The target is a galectin from Amniota, with the sequence: MKTGDTLKVKGKISGDAEGFSINLGSSSSDLALHFNPRFTESVIVCNSKCCKAWQAEHRDHHFCFSRDSSVKLIIEFLEDKFKVKLPDDHHVEFPNRHGFDKLKYMSIKGGFRVTSFKLD

The starting design is a 93-residue minibinder with the sequence: MAYPGEVIKKEGGLHSLPVEMEDENGKYKVYLVLSKDEKGRINVLALRVERGGGKFWFLDLKEAKKELEKLIKKSKKNKEEAKKMLEIIEKAQ

A model of the two together, with the target as the first chain:
Amino acid sequence: MKTGDTLKVKGKISGDAEGFSINLGSSSSDLALHFNPRFTESVIVCNSKCCKAWQAEHRDHHFCFSRDSSVKLIIEFLEDKFKVKLPDDHHVEFPNRHGFDKLKYMSIKGGFRVTSFKLD
Amino acid sequence: MAYPGEVIKKEGGLHSLPVEMEDENGKYKVYLVLSKDEKGRINVLALRVERGGGKFWFLDLKEAKKELEKLIKKSKKNKEEAKKMLEIIEKAQ
Repeated sequence: MKTGDTLKVKGKISGDAEGFSINLGSSSSDLALHFNPRFTESVIVCNSKCCKAWQAEHRDHHFCFSRDSSVKLIIEFLEDKFKVKLPDDHHVEFPNRHGFDKLKYMSIKGGFRVTSFKLD
Repeated sequence: MAYPGEVIKKEGGLHSLPVEMEDENGKYKVYLVLSKDEKGRINVLALRVERGGGKFWFLDLKEAKKELEKLIKKSKKNKEEAKKMLEIIEKAQ
């Protein structure tokens, strides 16, 4: 995934989800974006990881996710930031702190079952 | 070289058949993620690992090779099937 690309992810949120995360970076130890909606806190947490260490959290309290629902997320990878388009067209922005121009790694964790993904 | 094996549809995309592997931390599944190009050829896009409710994609074939080599060393099962995947990744580069 290179700067200018978009990632489209569709999935179903489980009925018992405490949260889920979509993680993009170069490895599990080096993440440019950790996108983590938390149902228990009704907040979207974004962070980055460098050399296995989490960095400063960004919190967005615009929480539009529901358990047991199917959702589509659109993640734009830009030179200076990520833009995550939520189902209700609100955008969450998060800086590209490390200046990555290529993402080699993705993971999806928690109460989110992927039903489709596409890189454009 | 085009992908020579069977293709399945999973999550709206083309995949290899899974290789079931096992290490000290339990059982997991490994797939090649595939794409069809404009000429109809099937190419390797990524390595996918499904382990313990987590899903992991290695989107760079060089990194996918390194990860699969590590998995093969630790695996108690199906090393020969996984080595065939490794050869496919190597030829796709």

All structures and binding outcomes described here are computational predictions, and none has been measured.

The first design carries D60S, in a binder loop, which sharply lowers predicted affinity relative to the starting design. D60 originally rests against target K104, whereas the serine variant cannot be placed reliably on the target. Serine is shorter and uncharged, so the loss may reflect the value of an acidic side chain beside a lysine. The starting design remains the incumbent, the best design so far and the one to which the next mutation is applied.

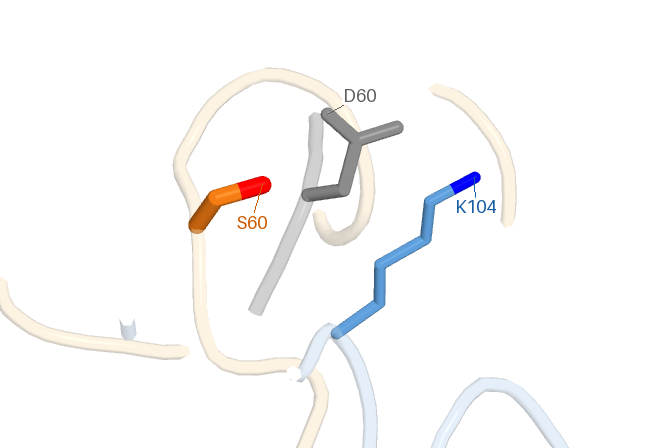
Binder mutation D60S beside target K104, with the old side chain in gray, the new one in orange and the target residue in blue. The close-ups each come from a single predicted structure, whose polar contacts are dashed; the discussion ignores those that don't recur across predictions.

After F56Y, in binder strand 6, modelled binding moves neither up nor down to any clear degree. Both rings lie against target Y105, S107 and K109. Tyrosine preserves the flat aromatic shape of phenylalanine, and its added hydroxyl appears to be tolerated without contributing much. The incumbent keeps F56.

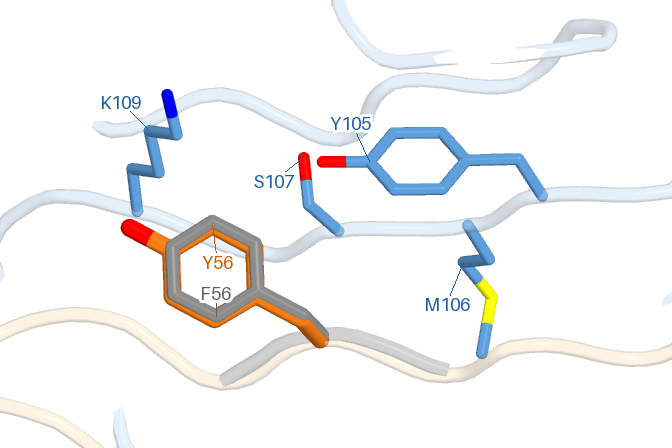
Binder mutation F56Y with target Y105, M106, S107 and K109.

The design with F58L, further along strand 6, is predicted to bind about as strongly as the incumbent. F58 sits against target Y105, while leucine only grazes target K104 and Y105. Elsewhere, binder V33 and L59 gain contact with target F117, and binder W57 with target V114. In exchange, binder E11 loses target V114, binder F56 loses target K109, and the backbone hydrogen bond between binder K55 and target I108 disappears. These gains and losses may roughly cancel, and the mutation is not kept.

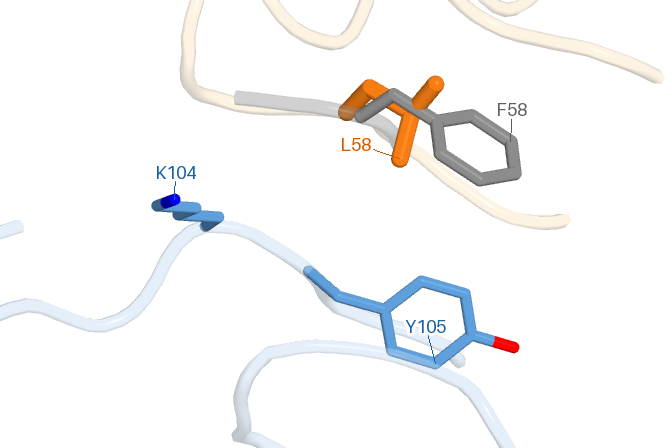
Binder mutation F58L with target K104 and Y105.

Introducing F56R into strand 6 lowers predicted affinity. The phenylalanine covers target Y105, S107 and K109, but no dependable binding arrangement emerges with arginine. A plausible explanation is that the mutation removes a well-fitting ring while bringing a positive charge close to target K109. F56 stays.

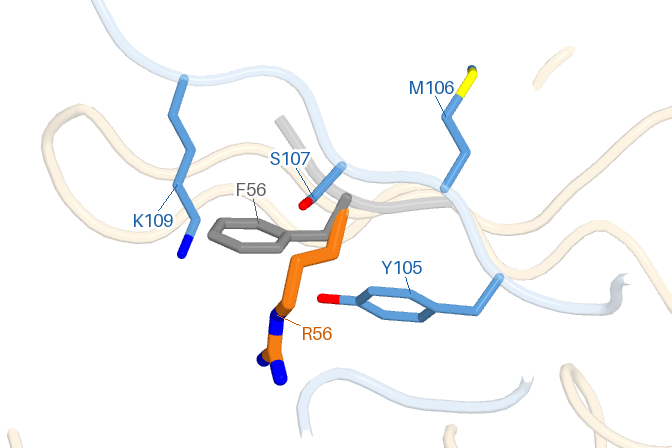
Binder mutation F56R with target Y105, M106, S107 and K109.

With I72L, in binder helix 1, computed binding moves downward from the incumbent. I72 has no consistent contact with the target, yet the leucine variant lacks a well-defined bound position. Interface contacts do not explain this result, although the different branching of leucine might disturb the binder's own packing. The mutation is dropped.

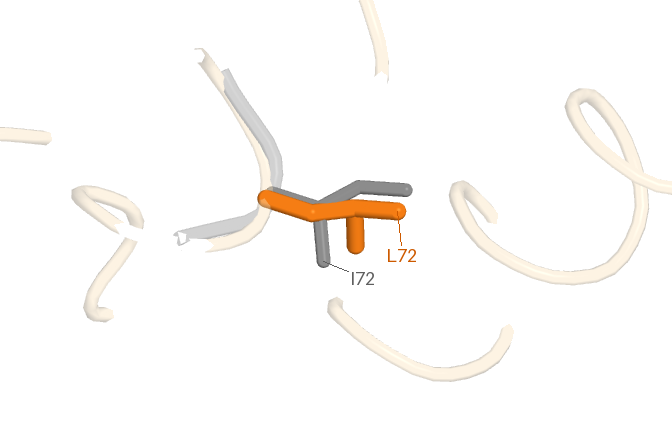
Binder mutation I72L, laid onto the earlier design's pose, with no target residue close enough to be drawn.

The design carrying L59E, in the loop after strand 6, is expected to bind far more weakly than the incumbent. L59 lies against target K104 and shares a backbone hydrogen bond with it, while the glutamate variant yields no trustworthy model of the complex. A nearby lysine might seem to invite an acidic residue, but the result suggests that this side chain needs to be hydrophobic. L59 is retained.

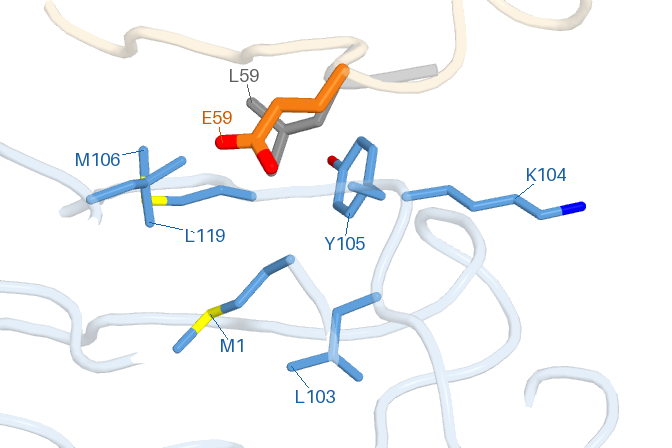
Binder mutation L59E, laid onto the earlier design's pose, with target M1, L103, K104, Y105, M106 and L119.

Introducing G13T into binder strand 2 raises predicted affinity. The glycine makes no lasting contact with the target, whereas threonine forms a hydrogen bond to the backbone of target F117. Its short, hydroxyl-bearing side chain seems suited to an accessible stretch of target backbone, and threonine also favors strand geometry more than glycine does. This design becomes the incumbent.

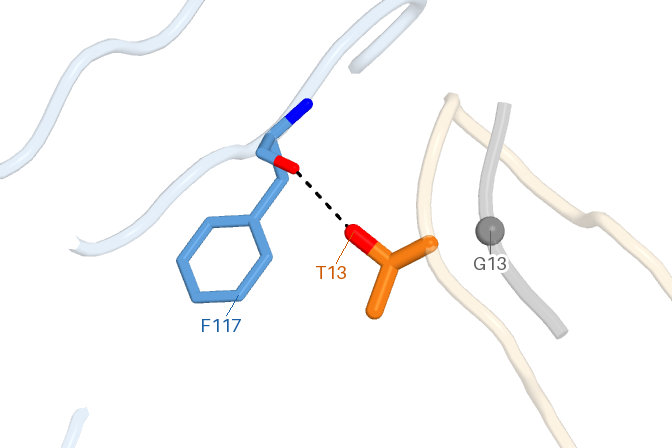
Binder mutation G13T with target F117.

After F56W, in strand 6, modelled binding falls far below that of the new incumbent. F56 here contacts target S107 and K109, and with tryptophan the binder's placement becomes uncertain. Since tyrosine is tolerated and arginine is not, the position appears to prefer a single aromatic ring, with the fused rings of tryptophan probably too bulky. The mutation is discarded.

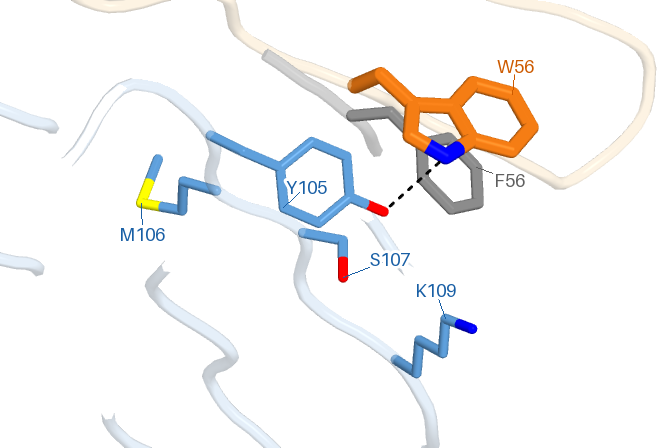
Binder mutation F56W with target Y105, M106, S107 and K109.

The design with T13L, in strand 2, is predicted to bind much more weakly than the incumbent. T13 hydrogen-bonds to the backbone of target F117, and the leucine variant has no reliably modelled interface. Leucine offers no side-chain hydrogen bond and takes up more room than threonine or glycine, so it may crowd the target backbone. T13 is carried forward.

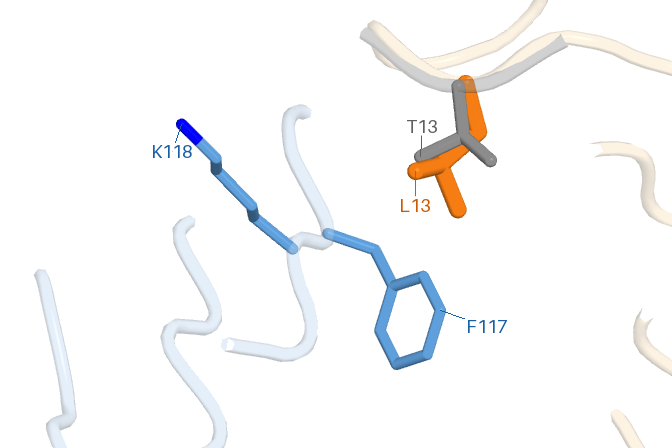
Binder mutation T13L, laid onto the earlier design's pose, with target F117 and K118.

Introducing W57M into strand 6 lowers computed affinity. The tryptophan spreads over target M106, S107 and I108. Methionine keeps both the backbone hydrogen bond and the packing with M106 and reaches target F117, but it gives up S107 and I108. Binder T13 and H15 also come into contact with F117, which apparently does not make up for the broad surface of the indole ring. The incumbent keeps W57.

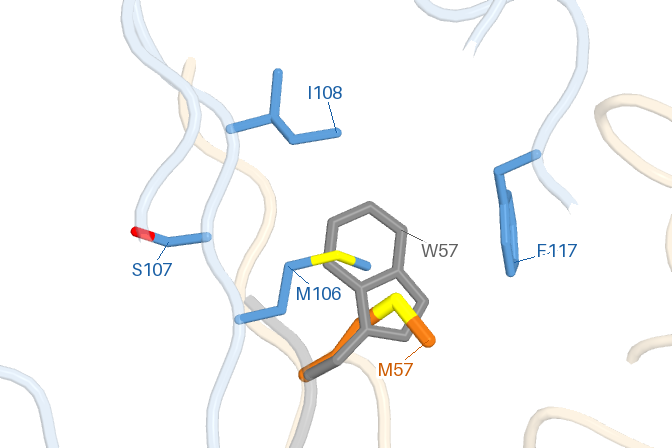
Binder mutation W57M with target M106, S107, I108 and F117.

With G54D, at the start of strand 6, predicted binding moves upward. Glycine only brushes target I108, whereas aspartate lies against target K109 and hydrogen-bonds to the backbone of target G110. Binder W57 also regains a contact with target F117 that it has in the starting design. A carboxylate can accept hydrogen bonds from backbone amides and complements a neighboring lysine, which probably accounts for the gain. This design, with T13 and D54, becomes the incumbent.

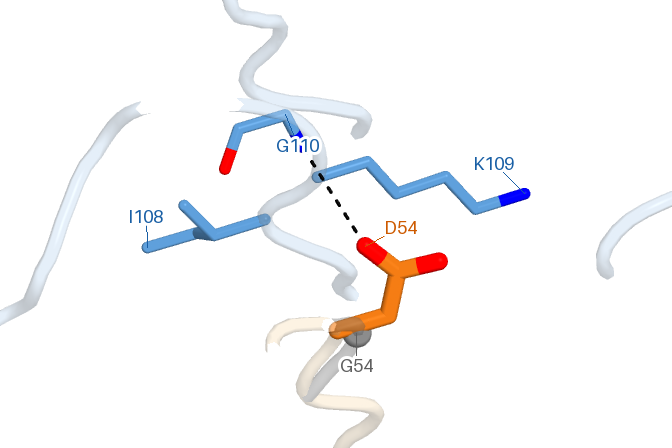
Binder mutation G54D with target I108, K109 and G110.

The design adding G53R, in the loop before strand 6, is expected to bind more strongly than the incumbent. In place of glycine's marginal contact with target I108, arginine forms a salt bridge with target D16 and rests against target G110. Its length and positive charge appear to extend the interface to an acidic residue that glycine cannot reach. R53 joins T13 and D54 in the new incumbent.

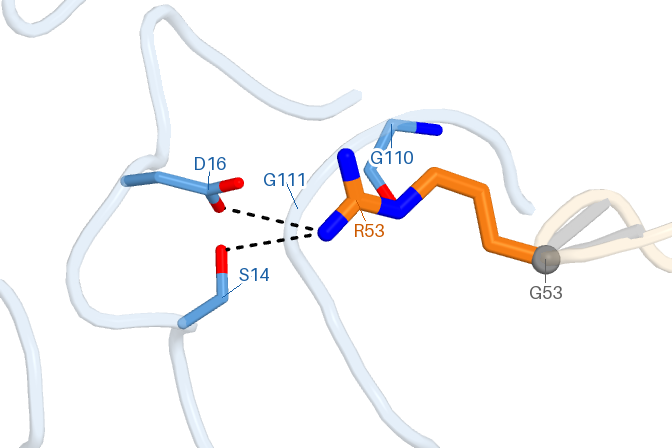
Binder mutation G53R with target S14, D16, G110 and G111.

Introducing F58Q into strand 6 greatly lowers predicted affinity. Phenylalanine sits against target Y105, but glutamine only skims target K104 and Y105. Binder E11 also loses contact with target V114, and binder D54 loses its hydrogen bond to target G110. Leucine makes similarly light contact without a penalty in the starting design, so hydrophobic character may matter more here than the ring itself, although the two backgrounds differ. F58 is retained.

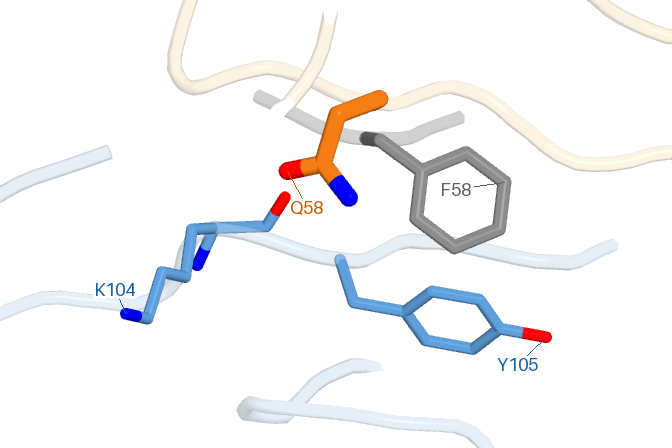
Binder mutation F58Q with target K104 and Y105.

When the loop mutation L59E is applied to the present incumbent, modelled binding moves steeply downward. Glutamate preserves leucine's backbone hydrogen bond and packing with target K104, and adds contact with target M106 and a hydrogen bond to the backbone of target M1. Meanwhile, the salt bridge from binder D60 shifts from target K102 to K104. The added contacts may fail to repay the cost of drawing a charged group out of water into partly nonpolar surroundings, which would fit the outcome in both backgrounds. L59 again stays.

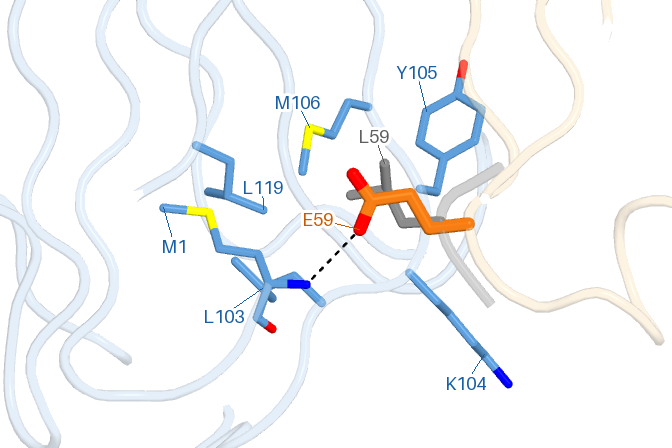
Binder mutation L59E with target M1, L103, K104, Y105, M106 and L119.

The design with K55Q, in strand 6, is predicted to bind more weakly than the incumbent. Lysine and glutamine make the same backbone hydrogen bond with target I108, so the contacts at this position do not explain the difference. Binder W57 does lose its contact with I108, which points to a possible indirect effect on how the strand sits. The mutation is not kept.

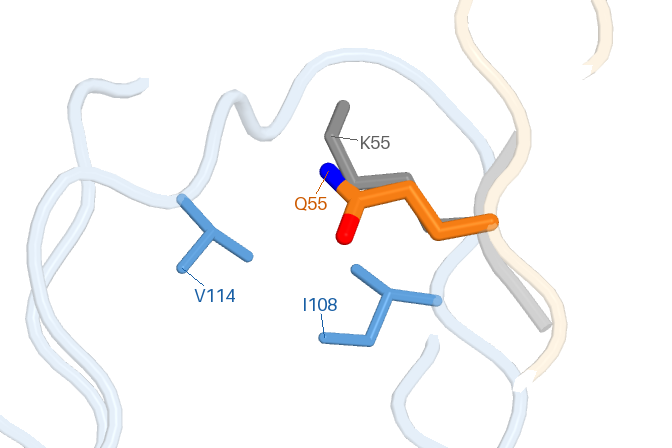
Binder mutation K55Q with target I108 and V114.

Introducing W57L into strand 6 sharply lowers computed affinity. The backbone hydrogen bond with target M106 survives, but tryptophan's packing across target M106, S107 and I108 is replaced by contact with target F117 alone. Methionine, which still lies against M106, incurs a smaller predicted loss in its own background. Both results suggest that this position needs a side chain large enough to span the patch, and W57 is retained.

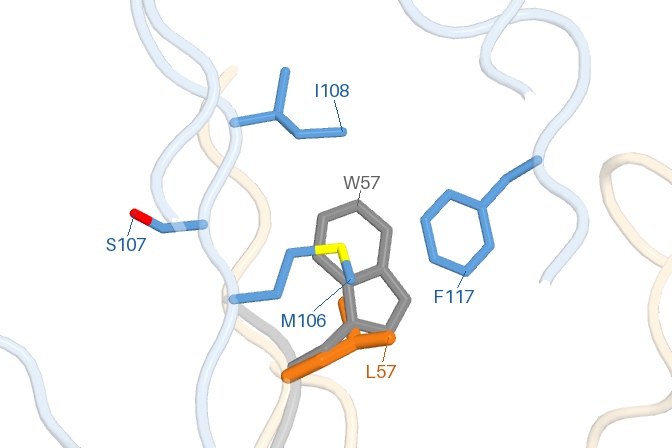
Binder mutation W57L with target M106, S107, I108 and F117.

After G12S, in the loop before binder strand 2, predicted binding stays about level with the incumbent. Glycine has no persistent target contact, and serine makes only glancing contact with target T115 and S116. There seems to be room for a small side chain here but little for it to gain, so the incumbent keeps G12.

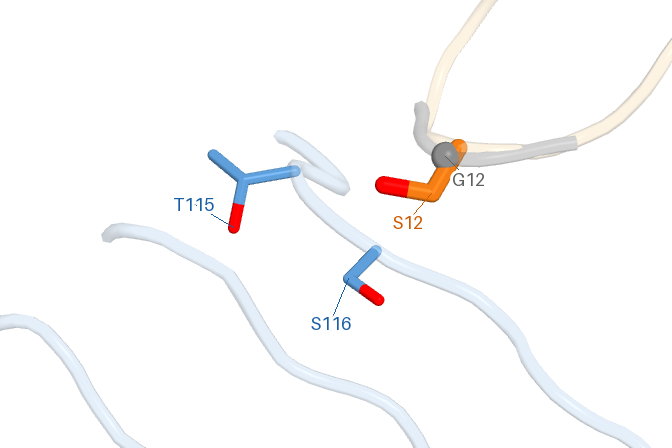
Binder mutation G12S with target T115 and S116.

The best design overall combines G13T, G53R and G54D. It is predicted to bind far more strongly than the starting design, and its interface is modelled with confidence. Its sequence is: MAYPGEVIKKEGTLHSLPVEMEDENGKYKVYLVLSKDEKGRINVLALRVERGRDKFWFLDLKEAKKELEKLIKKSKKNKEEAKKMLEIIEKAQ

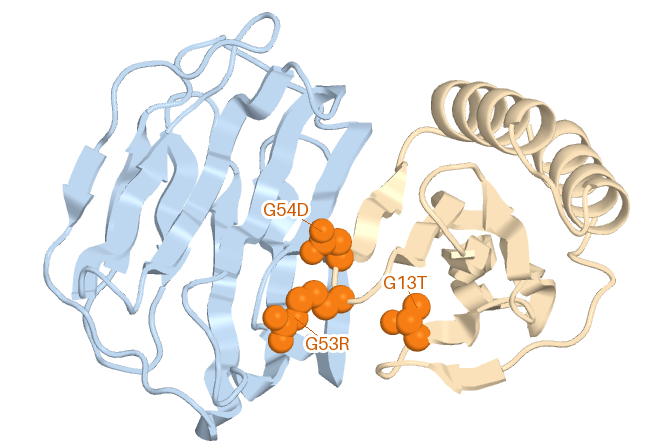
The whole final complex, with the target in pale blue, the binder in pale orange and the side chains introduced by G13T, G53R and G54D as orange spheres.

Taken together, the predictions favor a binder that pairs a strand with the target strand running from K104 to K109. Backbone hydrogen bonds join binder K55, W57 and L59 to target I108, M106 and K104, respectively, but the side chains along this segment matter as well. Binder position 57 favors tryptophan over target M106, S107 and I108, and position 56 favors phenylalanine or tyrosine against target Y105, S107 and K109. Position 58 suits a hydrophobic residue near target Y105, position 59 suits leucine, and position 55 does better with lysine than with glutamine.

Around this core, the predictions favor polar side chains with specific partners. These are binder R53 for target D16, binder D54 for target K109 and the G110 backbone, and binder D60 for target K102 and K104. At a second patch, binder T13 hydrogen-bonds to the backbone of target F117, while binder E11, which is never varied, lies against target V114 and T115 and also pairs with the F117 backbone.

The predictions disfavor replacing binder W57 with methionine or leucine, placing tryptophan or arginine at position 56, and putting glutamine at 58 or glutamate at 59. They also disfavor serine in place of the acid at 60 and a bulky nonpolar residue such as leucine at 13. Even away from the interface, the conservative I72L carries a predicted cost, so a lack of target contacts does not make a position safe to change.